Client: The target is the hydrogenase nickel incorporation protein HypA/HybF from Lachnospira.

Target sequence: MHEMSYCVRIVDEAIKAAVDNDIKEVSGVYVEVGEMTACVNELLLKAFSKAKLNTCLENATLHLTNQEVIAFCEDCQKEFKPSRENNYSCPICKGIHSHIVKGRDCVILRIEGE

Starting minibinder: GVYPMSDGPGGRQRLPGDIDNDPLLMLMFAEWNPLLDDLDAAKAAVPPDDEAAIDRILDAFAERSDAFHERRRERARQQ

The two are predicted to dock like this:
């Protein structure tokens, strides 16, 4: 399942952060879900409930925030939302020198625990 | 306590590139986002506490999602 591979990585990174911060039990994991991951929140939550078992995250709640794709125009030095209306290019210069800065991946924002 | 993190499970970053020539991004706009709209519309047509109806909707969506992810993998192999 597509969402499971993300949840396995989320759990692995959260465990590493818990060890690095001397956290014995994680109570919350806050994740920003990038639009390009093509993940469904309900399926992510289901996969997390399985991936967290027998870890310091066993009792943790996964908190999700969705992040749309945001690009950065190198010529204009400004962010923009690529859309059909702007032909997925910079709306100011119509140029092609841009890259994705948000929405490509899942990002762990923070963890909570004791 | 609360412990901020800076890195995500997808890795740190990708090299800058031409956004117009990112075929995976184009699949998101052309194919994935409409599938999500269909899922949202299907869920809105049933009571939100009707677990059996929601499960049927998610199961039907999973077939379309699997097809999309196969196309996405194929497009990635062609790069």
């Amino acid at each position: 399942m597509h969402e499971m591979s993300y949840c396995v990585r989320i759990v692995d990174e959260a465990i590493k952060a818990a060890v690095d911060n001397d956290i014995k039990e994680v109570s919350g994991v806050y994740v920003e879900v990038g639009e390009m991951t093509a993940c469904v929140n309900e399926l992510l939550l289901k996969a997390f409930s399985k991936a967290k078992l027998n870890t310091c995250l066993e009792n943790a709640t996964l908190h999700l925030t969705n992040q749309e794709v945001i690009a950065f125009c190198e010529d204009c030095q400004k962010e923009f939302k690529p859309s059909r209306e702007n032909n997925y290019s910079c709306p100011i210069c119509k140029g092609i020198h841009s890259h994705i800065v948000k929405g490509r991946d899942c990002v762990i924002l923070r963890i909570e625990g004791e | 306590g609360v412990y901020p993190m800076s890195d995500g499970p997808g890795g740190r970053q990708r090299l800058p590139g031409d956004i117009d020539n990112d075929p995976l991004l184009m699949l998101m706009f052309a194919e994935w986002n409409p599938l999500l709209d269909d899922l949202d519309a299907a869920k809105a047509a049933v009571p939100p506490d009707d677990e059996a109806a929601i499960d049927r909707i998610l199961d039907a969506f999973a077939e379309r999602s699997d097809a999309f992810h196969e196309r996405r993998r194929e497009r990635a192999r062609q790069q």

Consultant: Every structure and outcome here is a computed prediction, and none is a measurement.

Client: What does Y3I do to the starting design?

Consultant: Predicted affinity stays about the same, so the parent, our best design so far, is unchanged. Tyr3, in the binder's first strand, lies against target Asn21 and Ile23 and makes a backbone hydrogen bond with target Ile111. Isoleucine preserves all of this and also touches Ile111, suggesting that the aromatic ring is dispensable.

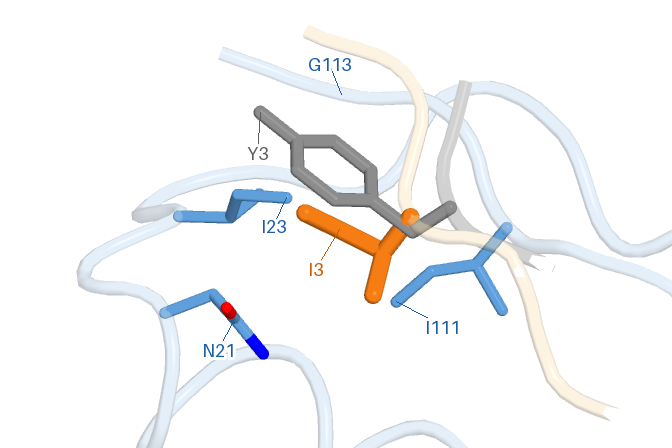
Y3I, with the old side chain in gray, the new one in orange, and target Asn21, Ile23, Ile111 and Gly113 in blue. Each close-up shows one of several predicted models, with close polar atoms joined by dashes; some don't hold up in repeat predictions, and the text doesn't count them.

Client: And Q13K, in the second strand?

Consultant: It is expected to enhance affinity and becomes the parent. Gln13 has no stable contact, whereas Lys13 rests against target Glu13 and pairs its backbone with target Ile108. The pose shifts: binder Ser6 gains a hydrogen bond to target Asp20, while binder Met5 loses its backbone bond to target Leu109 and binder Asp22 its salt bridge to target Arg104. The new strand pairing and a positive charge near a glutamate plausibly outweigh those losses.

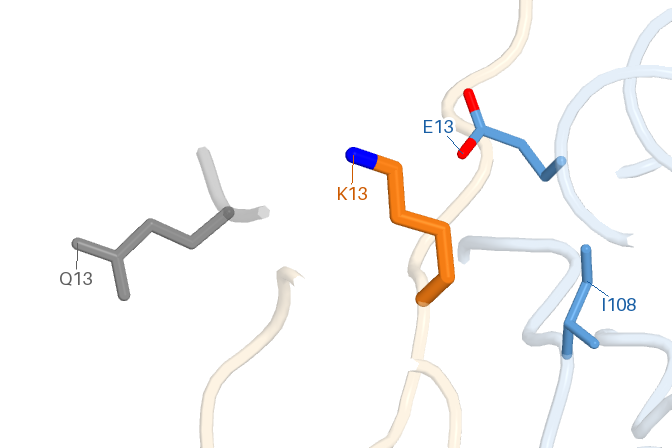
Q13K beside target Glu13 and Ile108, with the old binder laid onto the new pose.

Client: How does W32I/K43Q fare?

Consultant: It scores below the parent and is dropped. Both positions are in the first helix. Trp32 covers target Ala38 and Val40, but the smaller isoleucine reaches only Ala38. Lys43 forms a salt bridge with target Glu42, which neutral glutamine merely grazes. Either loss could matter, and this step cannot separate them.

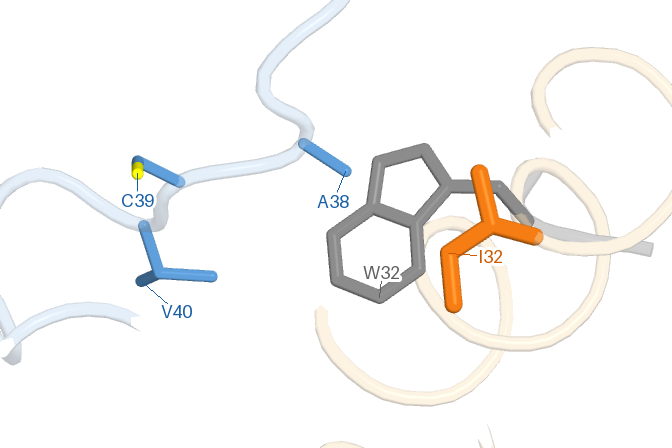
W32I with target Ala38, Cys39 and Val40.

Client: What about A62L, in the second helix?

Consultant: It scores level with the parent and is not kept. Ala62 touches target Leu43, and leucine extends to target Met1 as well. However, binder Asp66 loses its hydrogen bond to the backbone of target His2, which may offset the added nonpolar contact.

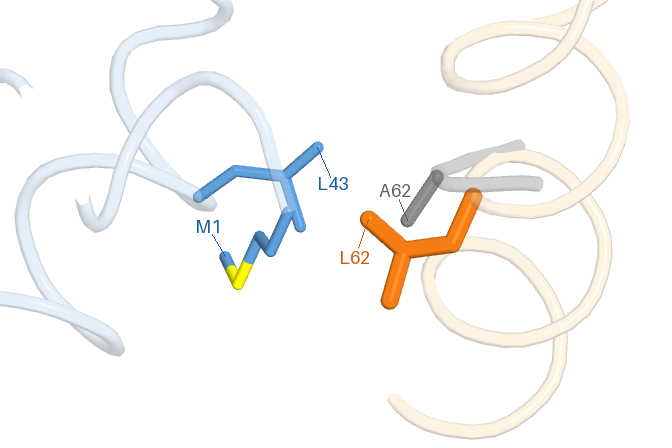
A62L with target Met1 and Leu43.

Client: What happens with V2F?

Consultant: Predicted affinity falls, so valine stays. In the first strand, Val2 sits against target Arg110 and Glu112, while phenylalanine retains only Arg110. The pose shifts, binder Arg12 leaves target Val107 and Leu109, and the bond from binder Ser6 to target Asp20 disappears. The ring may be too bulky for the parent's strand arrangement.

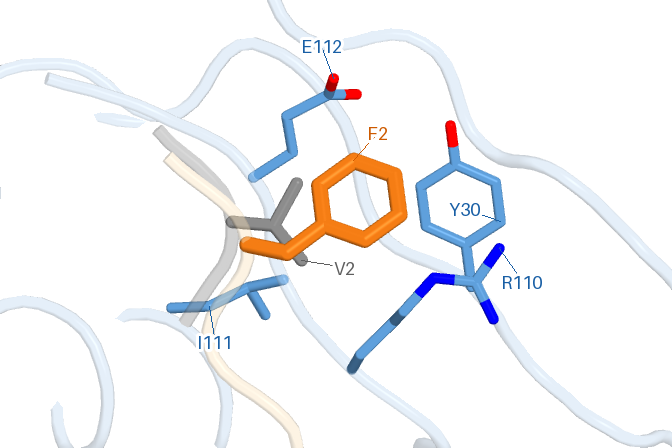
V2F with target Tyr30, Arg110, Ile111 and Glu112.

Client: And P16V, in the loop after the second strand?

Consultant: This mutation is computed to be unfavorable and is discarded. The backbone of Pro16 accepts a hydrogen bond from target Arg9, but Val16 hardly reaches that residue. Binder Ser6 again lets go of target Asp20. Proline's rigidity may help position the loop in this parent.

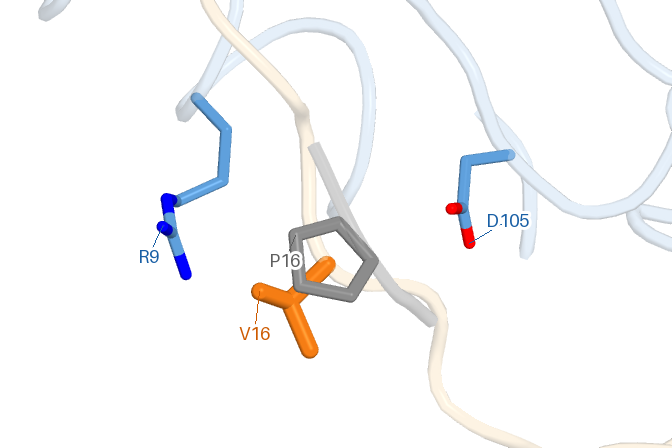
P16V with target Arg9 and Asp105.

Client: What comes of P16K/K43Y?

Consultant: Predicted affinity falls sharply, and the parent stands. Lys16 keeps the backbone bond to target Arg9, although it places a positive charge near that arginine. Tyr43 gives up the salt bridge with target Glu42 and scarcely contacts it. That bridge is also missing in W32I/K43Q, which makes it a suspect, but neither step isolates it.

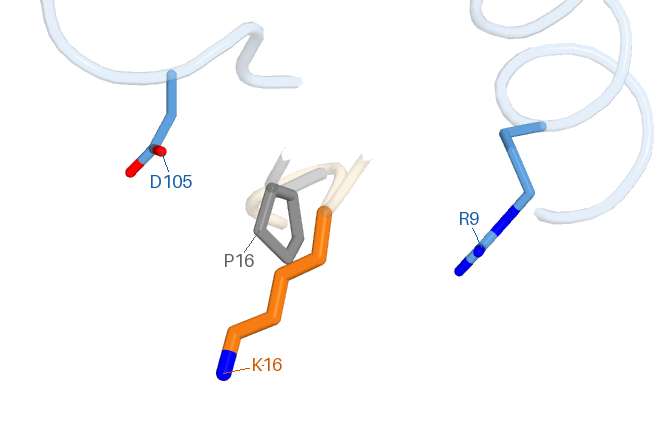
P16K with target Arg9 and Asp105.

Client: How about N33H, in the first helix?

Consultant: It scores above the parent and is carried forward alongside Q13K. Asn33 makes no lasting contact, whereas histidine hydrogen-bonds to target Glu35 and Tyr88 and leans against the tyrosine. Nearby, binder Phe29 takes over from Leu25 in touching target Pro82. A ring with polar nitrogens seems well suited to a site offering both an aromatic surface and hydrogen-bond partners.

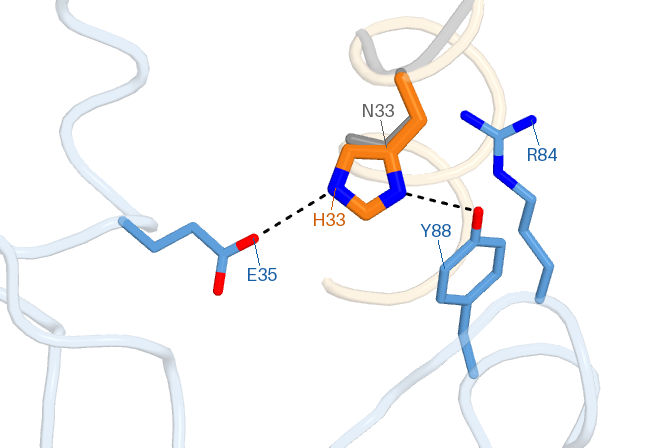
N33H with target Glu35, Arg84 and Tyr88.

Client: What does D59Y do?

Consultant: Little change in affinity is predicted, so Asp59 remains. This second-helix aspartate forms a salt bridge with target Lys46, and tyrosine lies against the same lysine instead. Binder Leu58 also moves its contact from target Leu43 to Lys46. Packing apparently substitutes for the charge pair without improving on it.

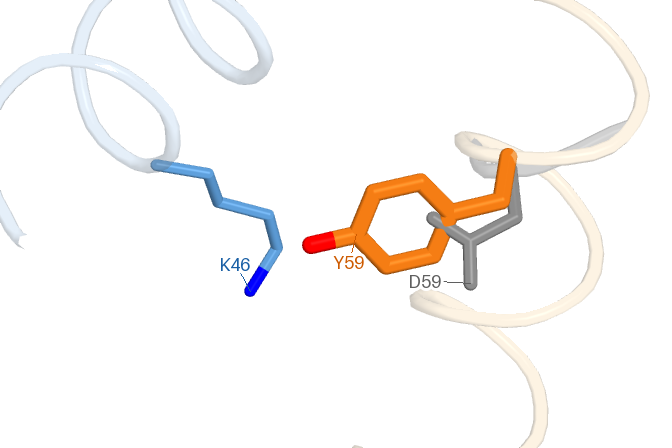
D59Y with target Lys46.

Client: And F61W, in the same helix?

Consultant: It is computed to be roughly neutral and is not adopted. Either ring contacts target Val40 and Leu43, so the larger one finds no new partner. Elsewhere, binder Asp22 gains contacts with target His99 and Ile100 while binder Met26, Met28 and Phe29 lose some packing, perhaps an even trade.

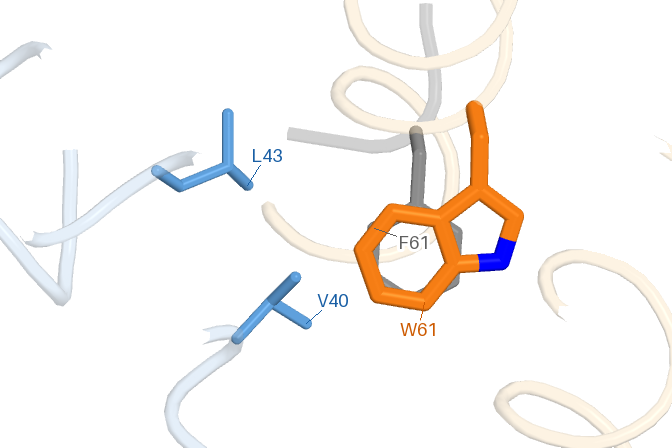
F61W with target Val40 and Leu43.

Client: Where does L25W/H33Q land?

Consultant: It scores about even with the parent, which is retained. In the first helix, Leu25 touches target Met36, and tryptophan adds target Ala71, Pro82 and Ile100. Gln33 preserves histidine's packing and hydrogen bond with target Tyr88, but bonds to target Arg84 in place of Glu35. The broader contact brings no net gain; the mutations could each be neutral or could cancel.

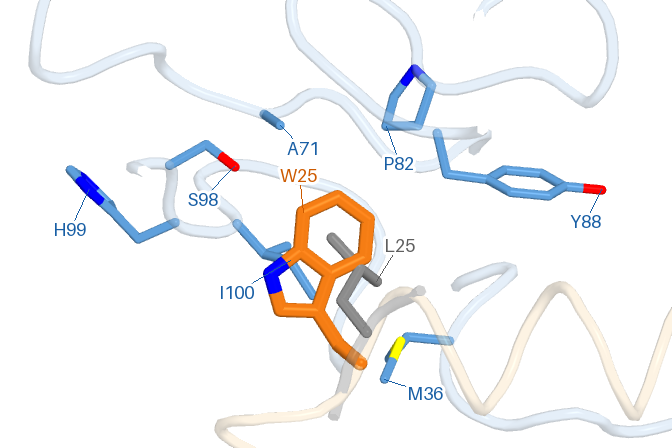
L25W among target residues including Met36, Ala71, Pro82 and Ile100.

Client: What about D20K, in the loop before the first helix?

Consultant: It is expected to reduce affinity greatly and is rejected. The binder's Asp20 only brushes target Arg104, and Lys20 only brushes target Ile96, so direct contacts explain little. The pose shifts, however, and binder Met5, Ser6 and Arg12 lose contacts with target Glu13, Asp20 and Leu109, respectively. One possibility is that reversing the charge near target Arg104 displaces the loop.

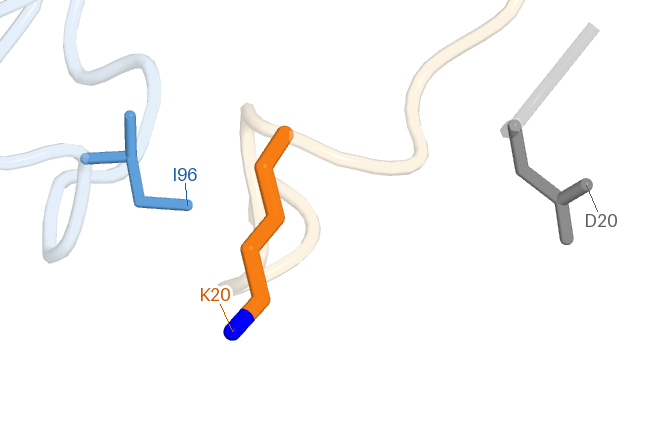
D20K near target Ile96, with the old binder laid onto the new pose.

Client: How does L15E compare?

Consultant: It scores below the parent, so leucine stays. Leu15, in the second strand, nestles among target Arg9, Ile10, Cys106 and Ile108 and pairs its backbone with Cys106. Glutamate holds none of these contacts, and the pose shifts. This largely nonpolar site probably cannot repay the cost of removing a polar side chain from water.

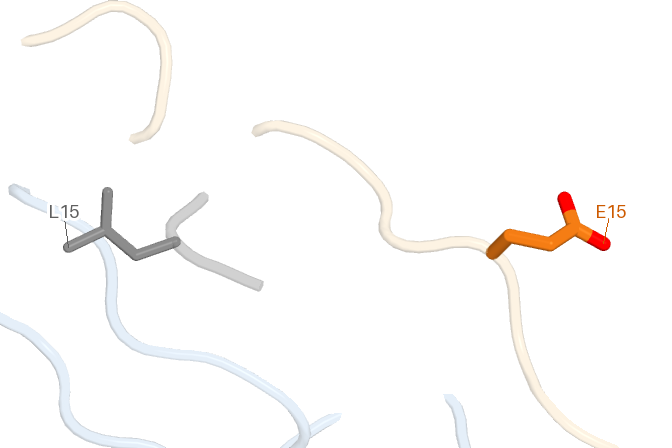
L15E, with the old binder laid onto the new pose and no target residue close enough to draw.

Client: And L15N/D37I?

Consultant: The pair is computed to be strongly unfavorable and is set aside. Asn15 also loses all of leucine's stable contacts, with another shift in pose, suggesting that even an uncharged polar group suits the site poorly. In the first helix, Ile37 abandons the salt bridge between binder Asp37 and target Arg84 and finds no replacement. That may deepen the drop, though each mutation's share is unknown.

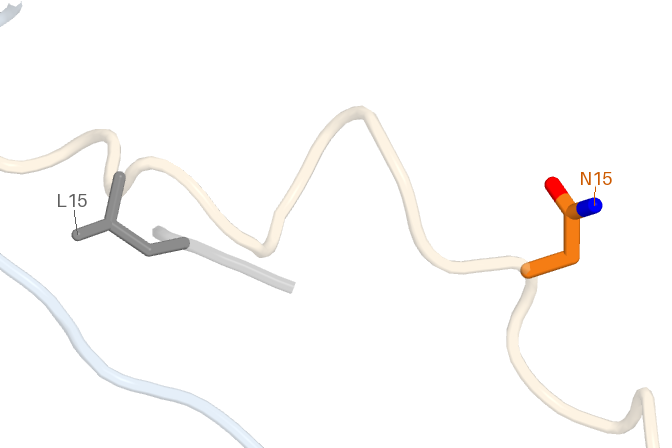
L15N, with the old binder overlaid on the new pose and no target residue within drawing range.

Client: What is the result of D49G/R72W?

Consultant: Predicted affinity rises, and both mutations enter the parent. Loop position 49 has no stable target contact before or after. In the second helix, Arg72 hydrogen-bonds to the backbone of target Met36, while Trp72 has no persistent partner. These local contacts do not explain the gain. Farther off, binder Asp22 settles against target His99 and Ile100, but it does so in the neutral F61W step too, and binder His33 loses its bond to target Glu35. Neither mutation can be credited alone.

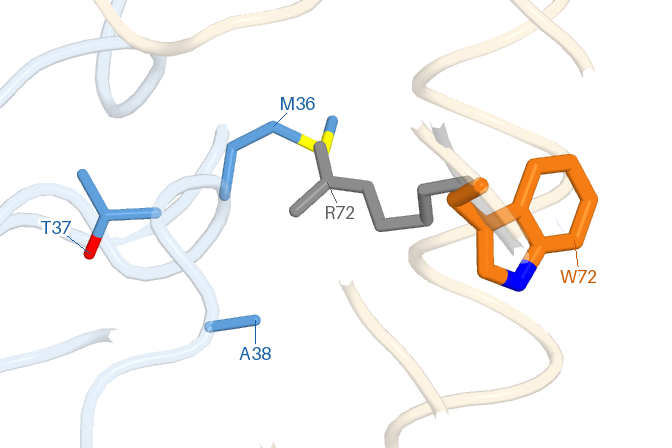
R72W with target Met36, Thr37 and Ala38.

Client: What does K43R/D59Y give?

Consultant: Predicted affinity holds about steady, and neither mutation is kept. Arg43 maintains the salt bridge with target Glu42, consistent with positive charge being what counts there. Tyr59 again exchanges a salt bridge with target Lys46 for packing, and this time binder Asp55 supplies a new bridge to that lysine.

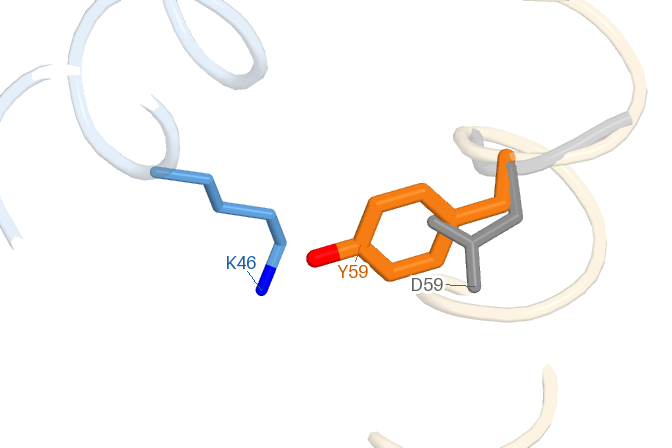
D59Y beside target Lys46.

Client: And P16V on the current parent?

Consultant: It scores about the same, so proline remains. Here Val16 keeps the backbone hydrogen bond to target Arg9 that it loses in the earlier parent. Proline is evidently not required for that bond, and the cost of a mutation can depend on the rest of the design.

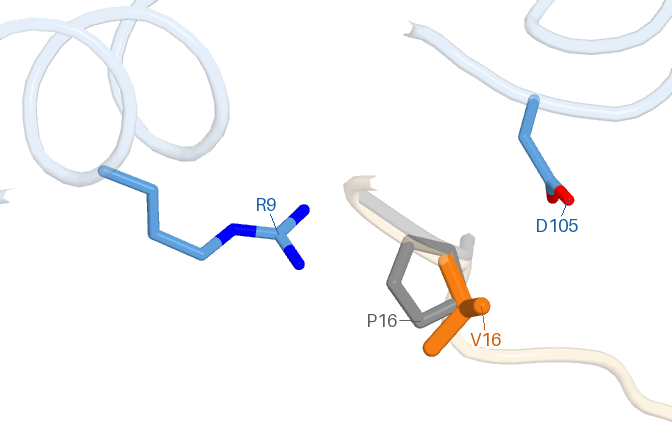
P16V beside target Arg9 and Asp105.

Client: Which design is best overall?

Consultant: The one carrying Q13K/N33H/D49G/R72W. It scores far above the start, and its interface is predicted with confidence.

Final sequence: GVYPMSDGPGGRKRLPGDIDNDPLLMLMFAEWHPLLDDLDAAKAAVPPGDEAAIDRILDAFAERSDAFHERWRERARQQ

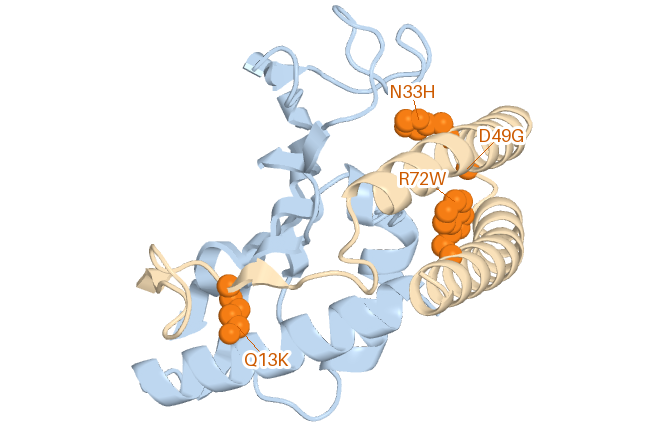
The whole final complex, with the target in pale blue, the binder in pale orange and the side chains that differ from the start as orange spheres.

Client: What does this target want from a binder?

Consultant: The predictions favor strands that pair with the target's backbone: binder Gly1, Tyr3, Lys13 and Leu15 with target Gly113, Ile111, Ile108 and Cys106, respectively. They favor lysine at binder position 13, near target Glu13, and a hydrophobic side chain such as leucine at 15. Position 2 does better with compact valine, while 3 accepts tyrosine or isoleucine. The hydrogen bond from binder Ser6 to target Asp20 vanishes in every step that scores lower, so it may be a useful sign that this region is well seated.

Along the binder's helices, the favored design puts aromatic Trp32 and Phe61 against target Val40, and a side chain at 33 that can both pack and hydrogen-bond with target Tyr88. A positive residue at 43 facing target Glu42, and Asp37 facing target Arg84, look worth keeping, although the evidence for these and for Trp32 comes from paired mutations. Extra bulk at binder positions 59, 61 or 62 brings no computed benefit.

The predictions argue against polar residues at binder position 15, phenylalanine at 2 and lysine at 20, and they suggest caution in replacing Pro16 or removing the charge at 43.